The site on the Mos1 transposase HTH domain-containing protein of Aromia moschata poses a problem of mixed chemistry. Its helices display a nonpolar patch (Ala21, Ala22, Ile25, Pro26 and Phe43) beside the positive charges of Lys29, Arg40, Arg44 and Lys47, with acidic Asp39 among them and Arg64 on a loop. An antibody Fv has to cover the patch while accommodating these charges. Structures and outcomes here are computed rather than measured, with each effect judged by comparing predicted interfaces.

Target sequence: MQRWLEQRMAIKFCVKLEKSAAETIPMLKKAFGVDCLSDRQIFRWQKAFAEGREDVNDDNRVGRPSISSSDDNVKQI

Starting Fv sequences: VH: EVQLVQSGAEVKKPGESLKISCKASGYSFTSTWIGWVRQMPGKGLEWMGIIYPDGDYIRYSPSFQGQVTISADKSISTAYLQWSSLKASDTAMYYCARTDPKYPVFVYWGQGTLVTVSS VL: DIQMTQSPSSLSASVGDRVTITCQASQDTDGYVNWYQQKPGKAPKLLIYDDDKLQTGVPSRFSGSGSGTDFTLTISSLQPEDIATYYCQQNFFSDGSTFGQGTKVEIK

Co-folded model of the target and the binder:
């Protein structure tokens, strides 16, 4: 399992536990240490999963999501 | 209601130590982050660093790394900013601020602690 | 580290004027920019978060826009109570944060 995929799955798990972004970030840092995704990357995945994304694979649009102006969640996050 | 109450104004001499406090109430202290912001007289806001009180995750601004210590005591819902040896250039207003749980933004601010360092 | 450069450093405008303050990041923030208002002797107050979201209780004449490296705070019709210094901020928990140097707004 790729290290990034493992972290995305961990973020999705935190979302299912109803953890906030502020809570999720330190949990990831504790679990993954120096290999942890940046806070910005954790936040993007957390927000995407919280808004209904299920797919943990391949993210073609890593840029900043704009949920209010995004054409939904087609940013693949 | 969320409140951040800071310790009172300080008048110190160069070389003295100081620890100022920011007591949080109205929310779960370990649920989000607390940052520290300096404002020198007549100047802008400067981000000094941030702490997640549960687990001691701390990030300093490069300008403040090694100059101050940020800490927290979760048993009394209090964050701290500390100097081992004050300089006259540390004269400033110091704010603590709490992030929102969902967004990386300082929504709630302490009232500020004025620190004056003079001989 | 991302630097935030605000323009202008000060401005003077009449009541009712549209006021625009810009903030330029030294690199793509890949995150959200916040705007704060500060009156003398007071703690900063949140106006805009996540580039363009209005904080609860903030008048609708305030708006934020921008992306990438260029961000703007707009006051559509300046009011006397809007005299303050305004700061942009890029902030992302332990990834780090920086404020712009501030823009002082005065009434003519």

Residues marked HC (heavy chain) or LC (light chain) belong to the binder, and all others to the target. Numbering is sequential along each chain. At the outset, HC Trp33, Tyr52 and Tyr57 gather around Pro26, while the LC loops face Asp39, Phe43 and the arginines. Each design is made from, and compared with, the best so far, called the working design.

LC D30S leaves the modelled interface about level. The CDR-L1 aspartate forms a salt bridge and a backbone hydrogen bond with Arg44, whereas serine offers a single hydrogen bond. A neutral polar partner appears sufficient here, but it brings no gain, and the aspartate stays.

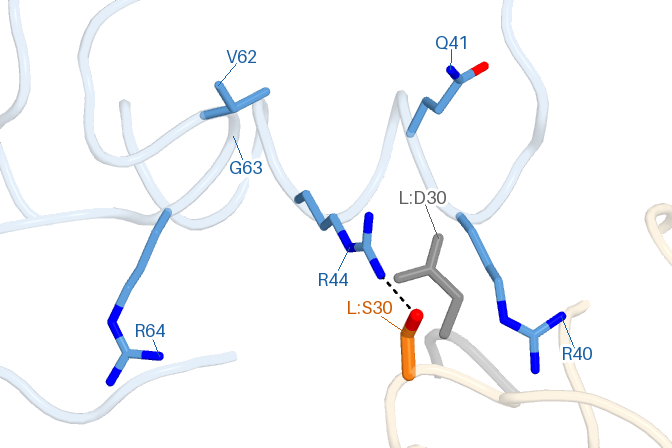
LC D30S near Arg40, Arg44 and Arg64, with the old side chain in gray, the new one in orange and target residues in blue. In every panel, a dashed line is a polar contact in that particular model; the text counts only contacts that most of the models share.

With HC P101K, the model finds binding about as likely as before. This CDR-H3 proline makes main-chain hydrogen bonds with Ala21 and Ala22, and lysine preserves the one to Ala22. Because the contact runs through the backbone, it can plausibly survive a very different side chain. Proline is retained.

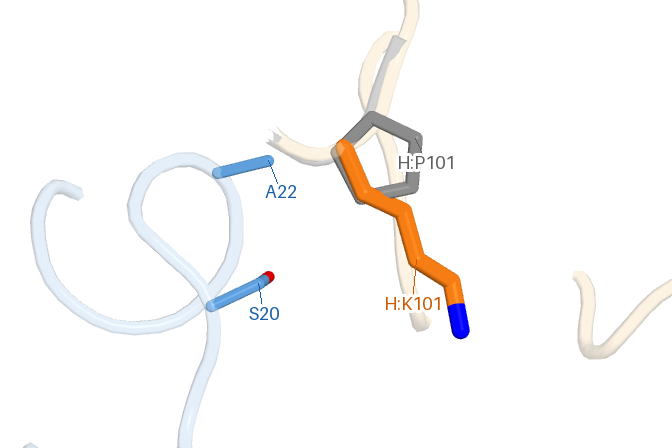
HC P101K beside Ser20 and Ala22.

HC K102V makes no appreciable difference to the prediction and is not adopted. Lysine and valine both merely graze Ala21 and Phe43, so removing the positive charge neither breaks an interaction nor creates one.

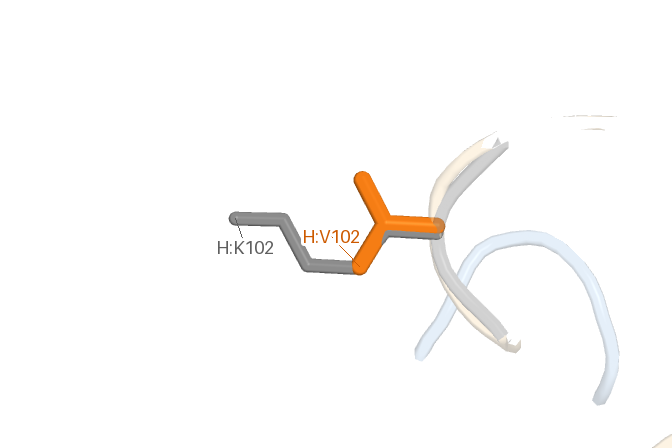
HC K102V, with no target residue close enough to be drawn.

LC Y32I improves the modelled interface and enters the working design. The CDR-L1 tyrosine lies against Phe43 and Arg64, while the smaller, branched isoleucine keeps only Phe43. HC Tyr57 also leaves Lys29, and LC Thr29 loses its backbone hydrogen bond to Arg40. An aliphatic group is a reasonable neighbour for a phenyl ring, but these losses do not explain the gain.

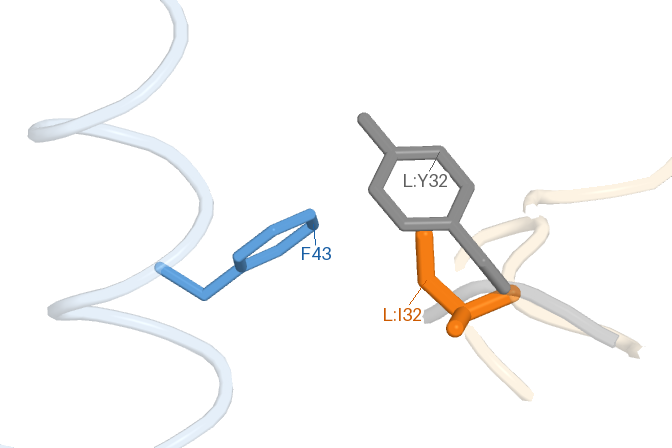
LC Y32I beside Phe43, with the old binder laid onto the new pose.

The replacement LC D95V makes the Fv less likely to bind, by the model. This CDR-L3 aspartate sits near the like charge of Asp39, but it also packs against Ser38 and Asp39, hydrogen-bonds to the backbone of Asp39 and Arg40, and forms a salt bridge with Arg40. Valine retains only packing on Asp39. The pose shifts, and LC Ser94 loses its backbone bond to Asp39. The polar network seems worth more than relief from the repulsion.

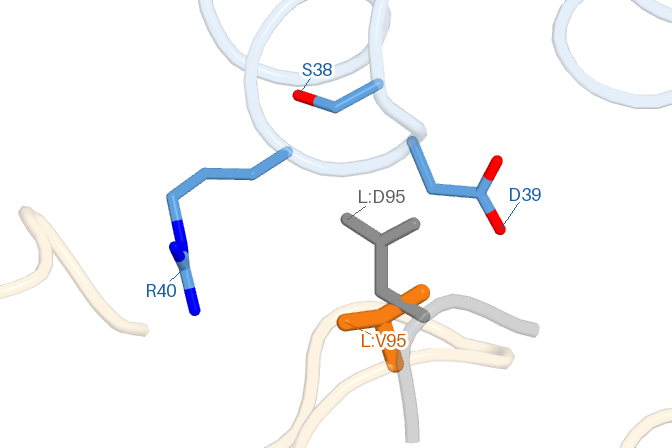
LC D95V with Ser38, Asp39 and Arg40.

Under LC D95T, the modelled interface also deteriorates. Threonine hardly reaches Asp39 or Arg40, the pose again moves, and HC Tyr103 comes away from Phe43, as it does with valine. A hydroxyl apparently cannot stand in for a carboxylate, which can accept several hydrogen bonds and pair with arginine. LC Asp95 is kept.

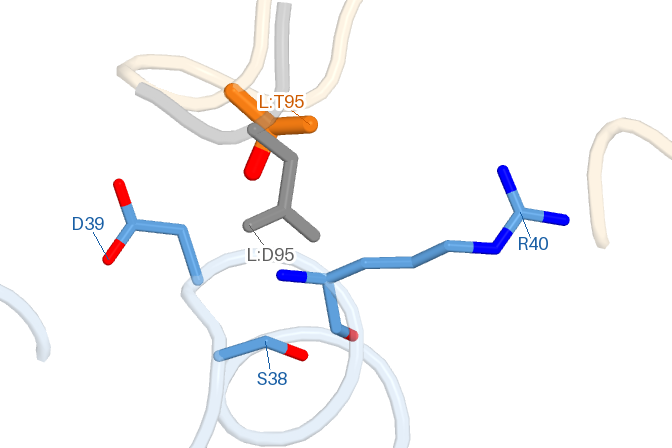
LC D95T with Ser38, Asp39 and Arg40.

Combining HC Y57R, LC D28Q and LC S94A makes binding far less likely in the model. Beforehand, HC Tyr57 in CDR-H2 rests on Pro26, LC Ser94 hydrogen-bonds to Asp39, and LC Asp28 has no stable partner. Afterwards, the Fv cannot be placed reliably. Losing a ring, losing a hydroxyl and becoming more positive against a basic surface could all contribute, and the set is discarded.

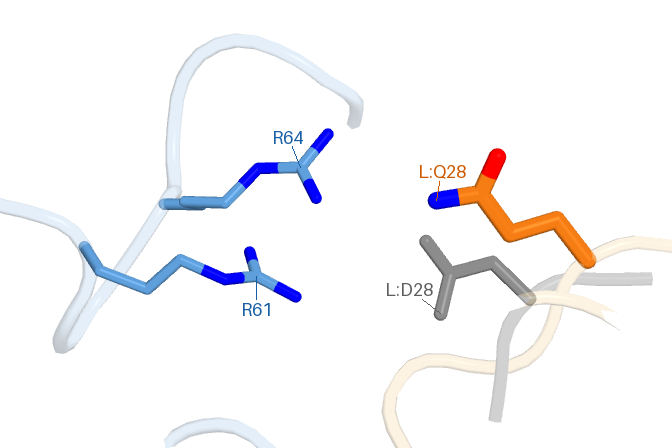
LC D28Q near Arg61 and Arg64, with the variant laid onto the earlier design's pose.

HC K102D yields a design that is more likely to bind, by the model, and it is carried forward. Where lysine only brushes the target, aspartate packs against Ser20, hydrogen-bonds to the Ala21 backbone, and engages Lys47 through a salt bridge and a backbone hydrogen bond. HC Tyr103 settles against Lys47 too, while LC Asp50 gives up its bridge to that residue and the like-charged LC Lys53 is no longer close to it. Since valine changes little, the benefit probably comes from adding the carboxylate more than from removing the lysine.

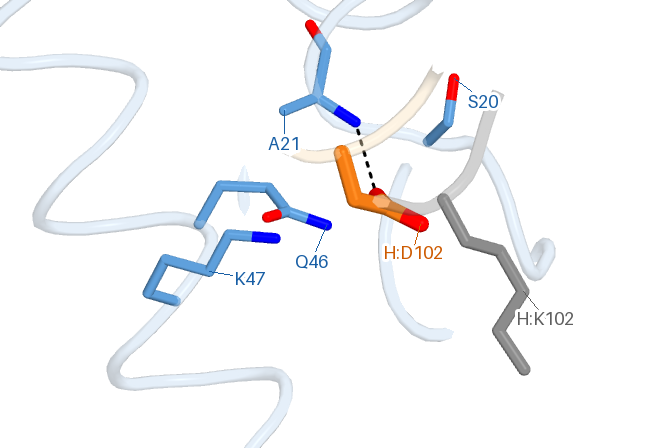
HC K102D among Ser20, Ala21, Gln46 and Lys47.

The prediction is essentially unmoved by LC F92Y. Either ring packs against Arg40 from CDR-L3, and the added hydroxyl finds no partner on the target. HC Tyr57 gains a hydrogen bond to the Pro26 backbone without evident benefit, so phenylalanine remains.

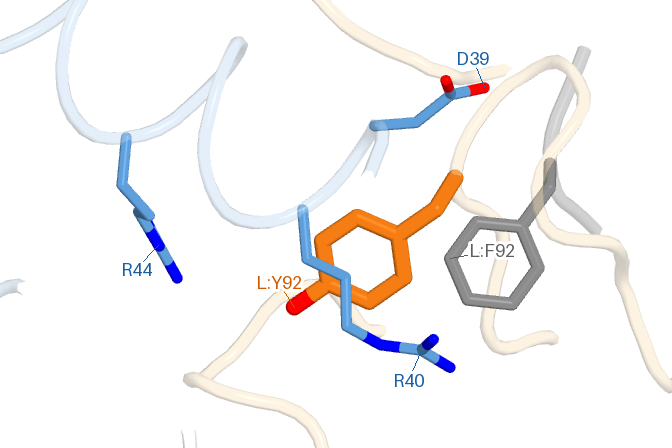
LC F92Y near Asp39, Arg40 and Arg44.

HC Y52F, LC D52S and LC F93L together give a modelled interface on a par with the working design, which stands. HC Phe52 keeps the tyrosine's contact with Pro26 and adds Glu23, and LC position 52 has no lasting contact in either form. Leucine gives up the packing of LC Phe93 on Ala22 and Ile25, and HC Trp33 also loses Ile25, while LC Asp95 gains a salt bridge to Lys29. Gains and losses may offset one another.

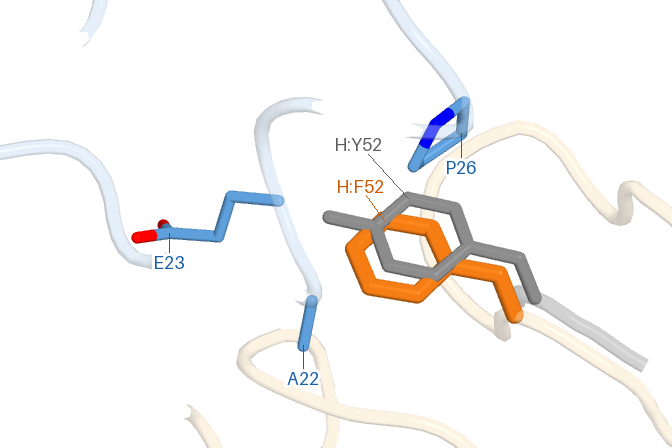
HC Y52F beside Ala22, Glu23 and Pro26.

With LC T29F, D30N and F93S, the modelled interface deteriorates sharply. LC Phe29 makes a backbone hydrogen bond to Arg40, which the threonine scarcely touches. LC Asn30 bonds similarly to Arg40 but lacks the aspartate's hold on Arg44, and LC Ser93 abandons Ala22 and Ile25. HC Asp102 also loses Ser20 and Lys47. Earlier designs tolerate losing the LC Asp30 charge or the LC Phe93 ring, so the cause may be cumulative or lie in these particular side chains. None is kept.

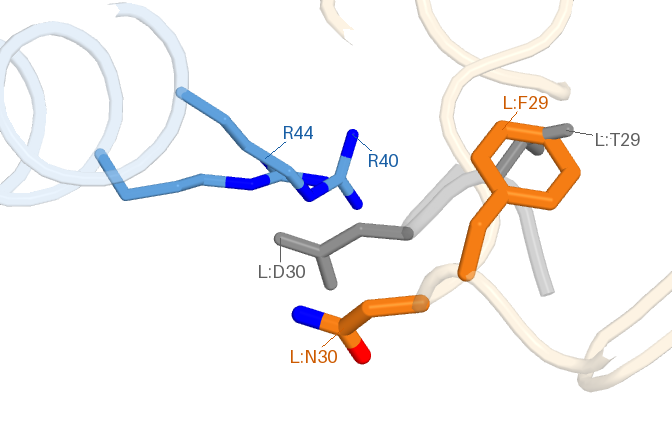
LC D30N and T29F near Arg40 and Arg44.

HC W33I, Y57L and P101T leave the Fv much less likely to bind, by the model, and are set aside. The CDR-H1 tryptophan spans Ala22, Ile25 and Pro26 and hydrogen-bonds to the Ala22 backbone, whereas isoleucine only packs on Ala22. HC Leu57 largely loses the tyrosine's contact with Pro26, and HC Thr101 makes none of the proline's backbone bonds to Ser20, Ala21 and Ala22. Smaller side chains probably leave the nonpolar patch poorly covered, although no single replacement can be blamed.

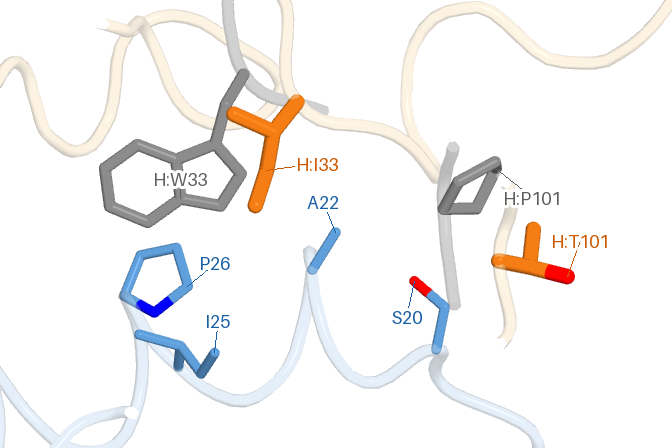
HC P101T and W33I with Ser20, Ala22, Ile25 and Pro26.

For HC Y57R, HC P104L and LC I32R, predicted binding becomes far less likely. The original residues all supply packing: HC Tyr57 on Pro26, HC Pro104 on Phe43, and LC Ile32 on Phe43 and Arg44. The variant has no dependable pose and is dropped. Two added arginines facing a basic surface are a plausible cause, and HC Y57R is shared with the earlier design that could not be placed, but neither arginine is tested alone.

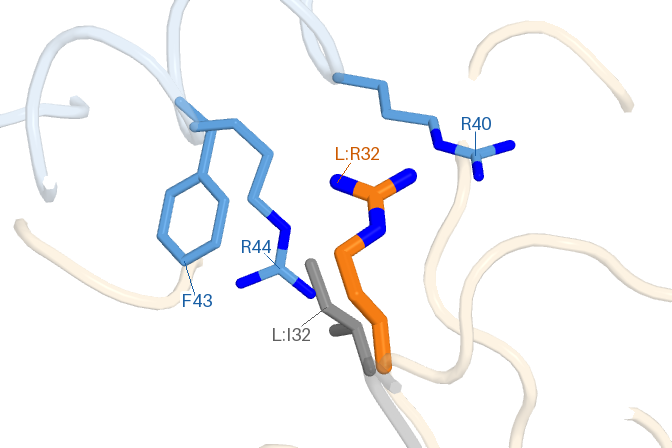
LC I32R near Arg40, Phe43 and Arg44, with the variant laid onto the earlier design's pose.

HC P104L, LC I32Y and LC D52S improve the modelled interface, and all three join the working design. Leucine extends the CDR-H3 proline's contact with Phe43 to Ala21 and Ala22, as suits a larger nonpolar group. The restored LC Tyr32 adds Arg64 to Phe43 and Arg44, while LC position 52 remains without a steady partner. The pose shifts, bringing HC Tyr57 against Ile25 and into a hydrogen bond with Asp39, as HC Pro101 and Asp102 release Ser20. Credit cannot be divided among the three, and the earlier gain from isoleucine suggests that the preference at LC position 32 depends on its surroundings.

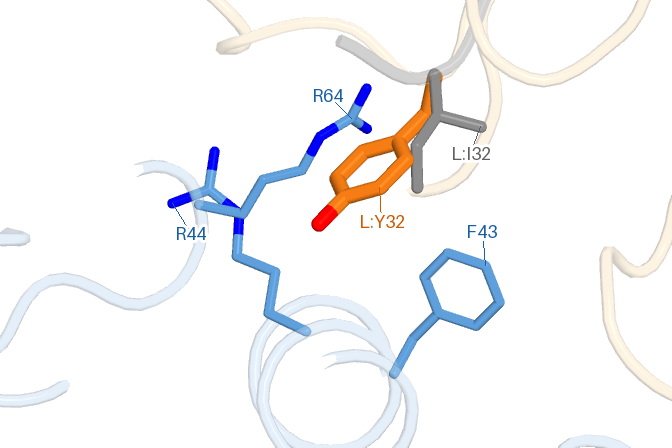
LC I32Y with Phe43, Arg44 and Arg64, the old binder laid onto the new pose.

LC T29D leaves the predicted likelihood of binding much the same. Aspartate keeps the threonine's backbone bond to Arg40 and adds packing and a salt bridge there, plus a backbone bond to Arg44. The pose moves, and LC Asp95 loses its bond to the Asp39 backbone. Exposed salt bridges compete with water, which may limit their value. Threonine stays.

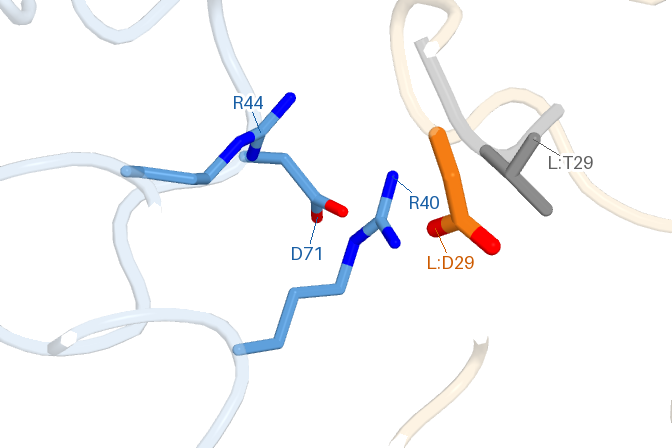
LC T29D near Arg40, Arg44 and Asp71.

HC Y103S has little net effect on the modelled interface and is not taken up. The CDR-H3 tyrosine lies along Lys47, which serine only skims. Neighbouring HC Asp102 regains Ser20 and its bond to the Ala21 backbone, perhaps compensating for the missing ring.

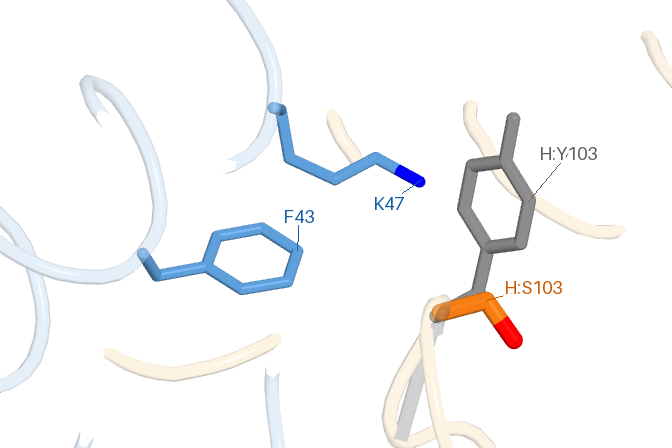
HC Y103S near Phe43 and Lys47.

When HC Y52F, LC T29D and LC F92Y are combined, the modelled interface deteriorates. HC Phe52 adds Ala22 and Glu23 to its Pro26 contact, and LC Asp29 again bridges to Arg40. However, LC Phe92 now packs against Ile25, Asp39, Arg40 and Phe43, and tyrosine keeps only Arg40. HC Tyr57 loses Ile25 and Asp39 as well. A hydroxyl may fit poorly once the ring is this enclosed, though that is not isolated. Each replacement has appeared in a neutral design, so tolerance need not carry over to a new pose or combination.

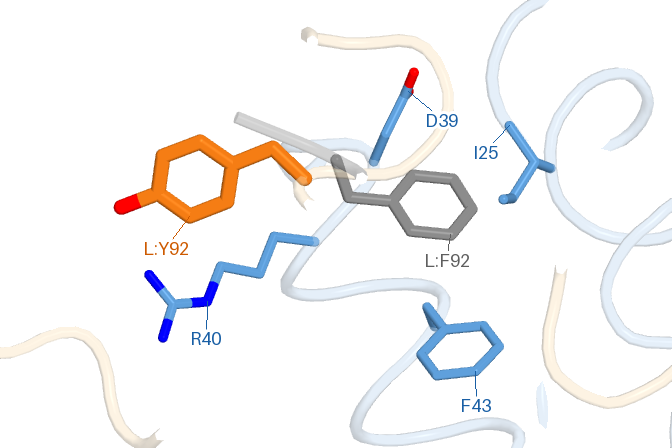
LC F92Y among Ile25, Asp39, Arg40 and Phe43.

The best design overall carries HC K102D, HC P104L and LC D52S, with LC position 32 back at tyrosine. By the model, it is far more likely to bind than the starting Fv, and its interface is predicted with confidence.

Final Fv sequences: VH: EVQLVQSGAEVKKPGESLKISCKASGYSFTSTWIGWVRQMPGKGLEWMGIIYPDGDYIRYSPSFQGQVTISADKSISTAYLQWSSLKASDTAMYYCARTDPDYLVFVYWGQGTLVTVSS VL: DIQMTQSPSSLSASVGDRVTITCQASQDTDGYVNWYQQKPGKAPKLLIYDDSKLQTGVPSRFSGSGSGTDFTLTISSLQPEDIATYYCQQNFFSDGSTFGQGTKVEIK

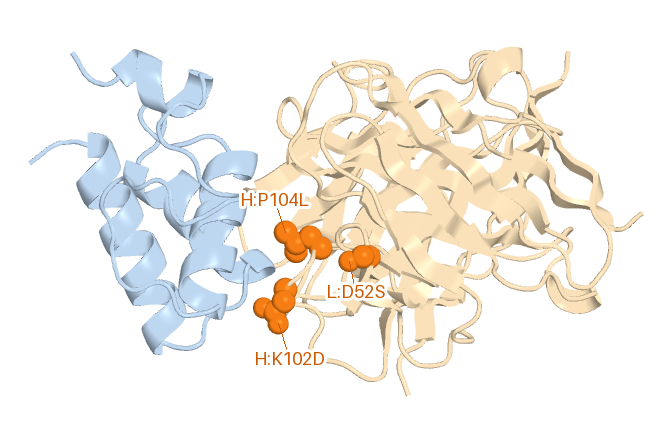
The final complex, with the target in pale blue, the binder in pale orange and side chains that differ from the start as orange spheres.

The predictions favor broad coverage of the nonpolar patch. Aromatic HC Trp33, Tyr52 and Tyr57 surround Pro26, HC Leu104 spans Ala21, Ala22 and Phe43, and LC Phe92 reaches from Ile25 to Phe43. LC position 32 suits tyrosine or isoleucine against Phe43, depending on context, and the HC Pro101 backbone bonds to Ala21 and Ala22.

Around this core, the model favors well-placed carboxylates. The clearest cases are LC Asp95 at the Asp39 backbone and HC Asp102 near Lys47, although the latter keeps only a backbone bond in the final pose. LC Asp30 pairs with Arg44, LC Asp50 and Asp51 with Arg64, and HC Arg59 with Asp39, but an extra acid at LC position 29 brings no predicted gain. The predictions argue against valine or threonine at LC position 95 and, on the weaker evidence of combined replacements, against shrinking several patch-covering side chains at once or putting arginine at HC position 57 or LC position 32.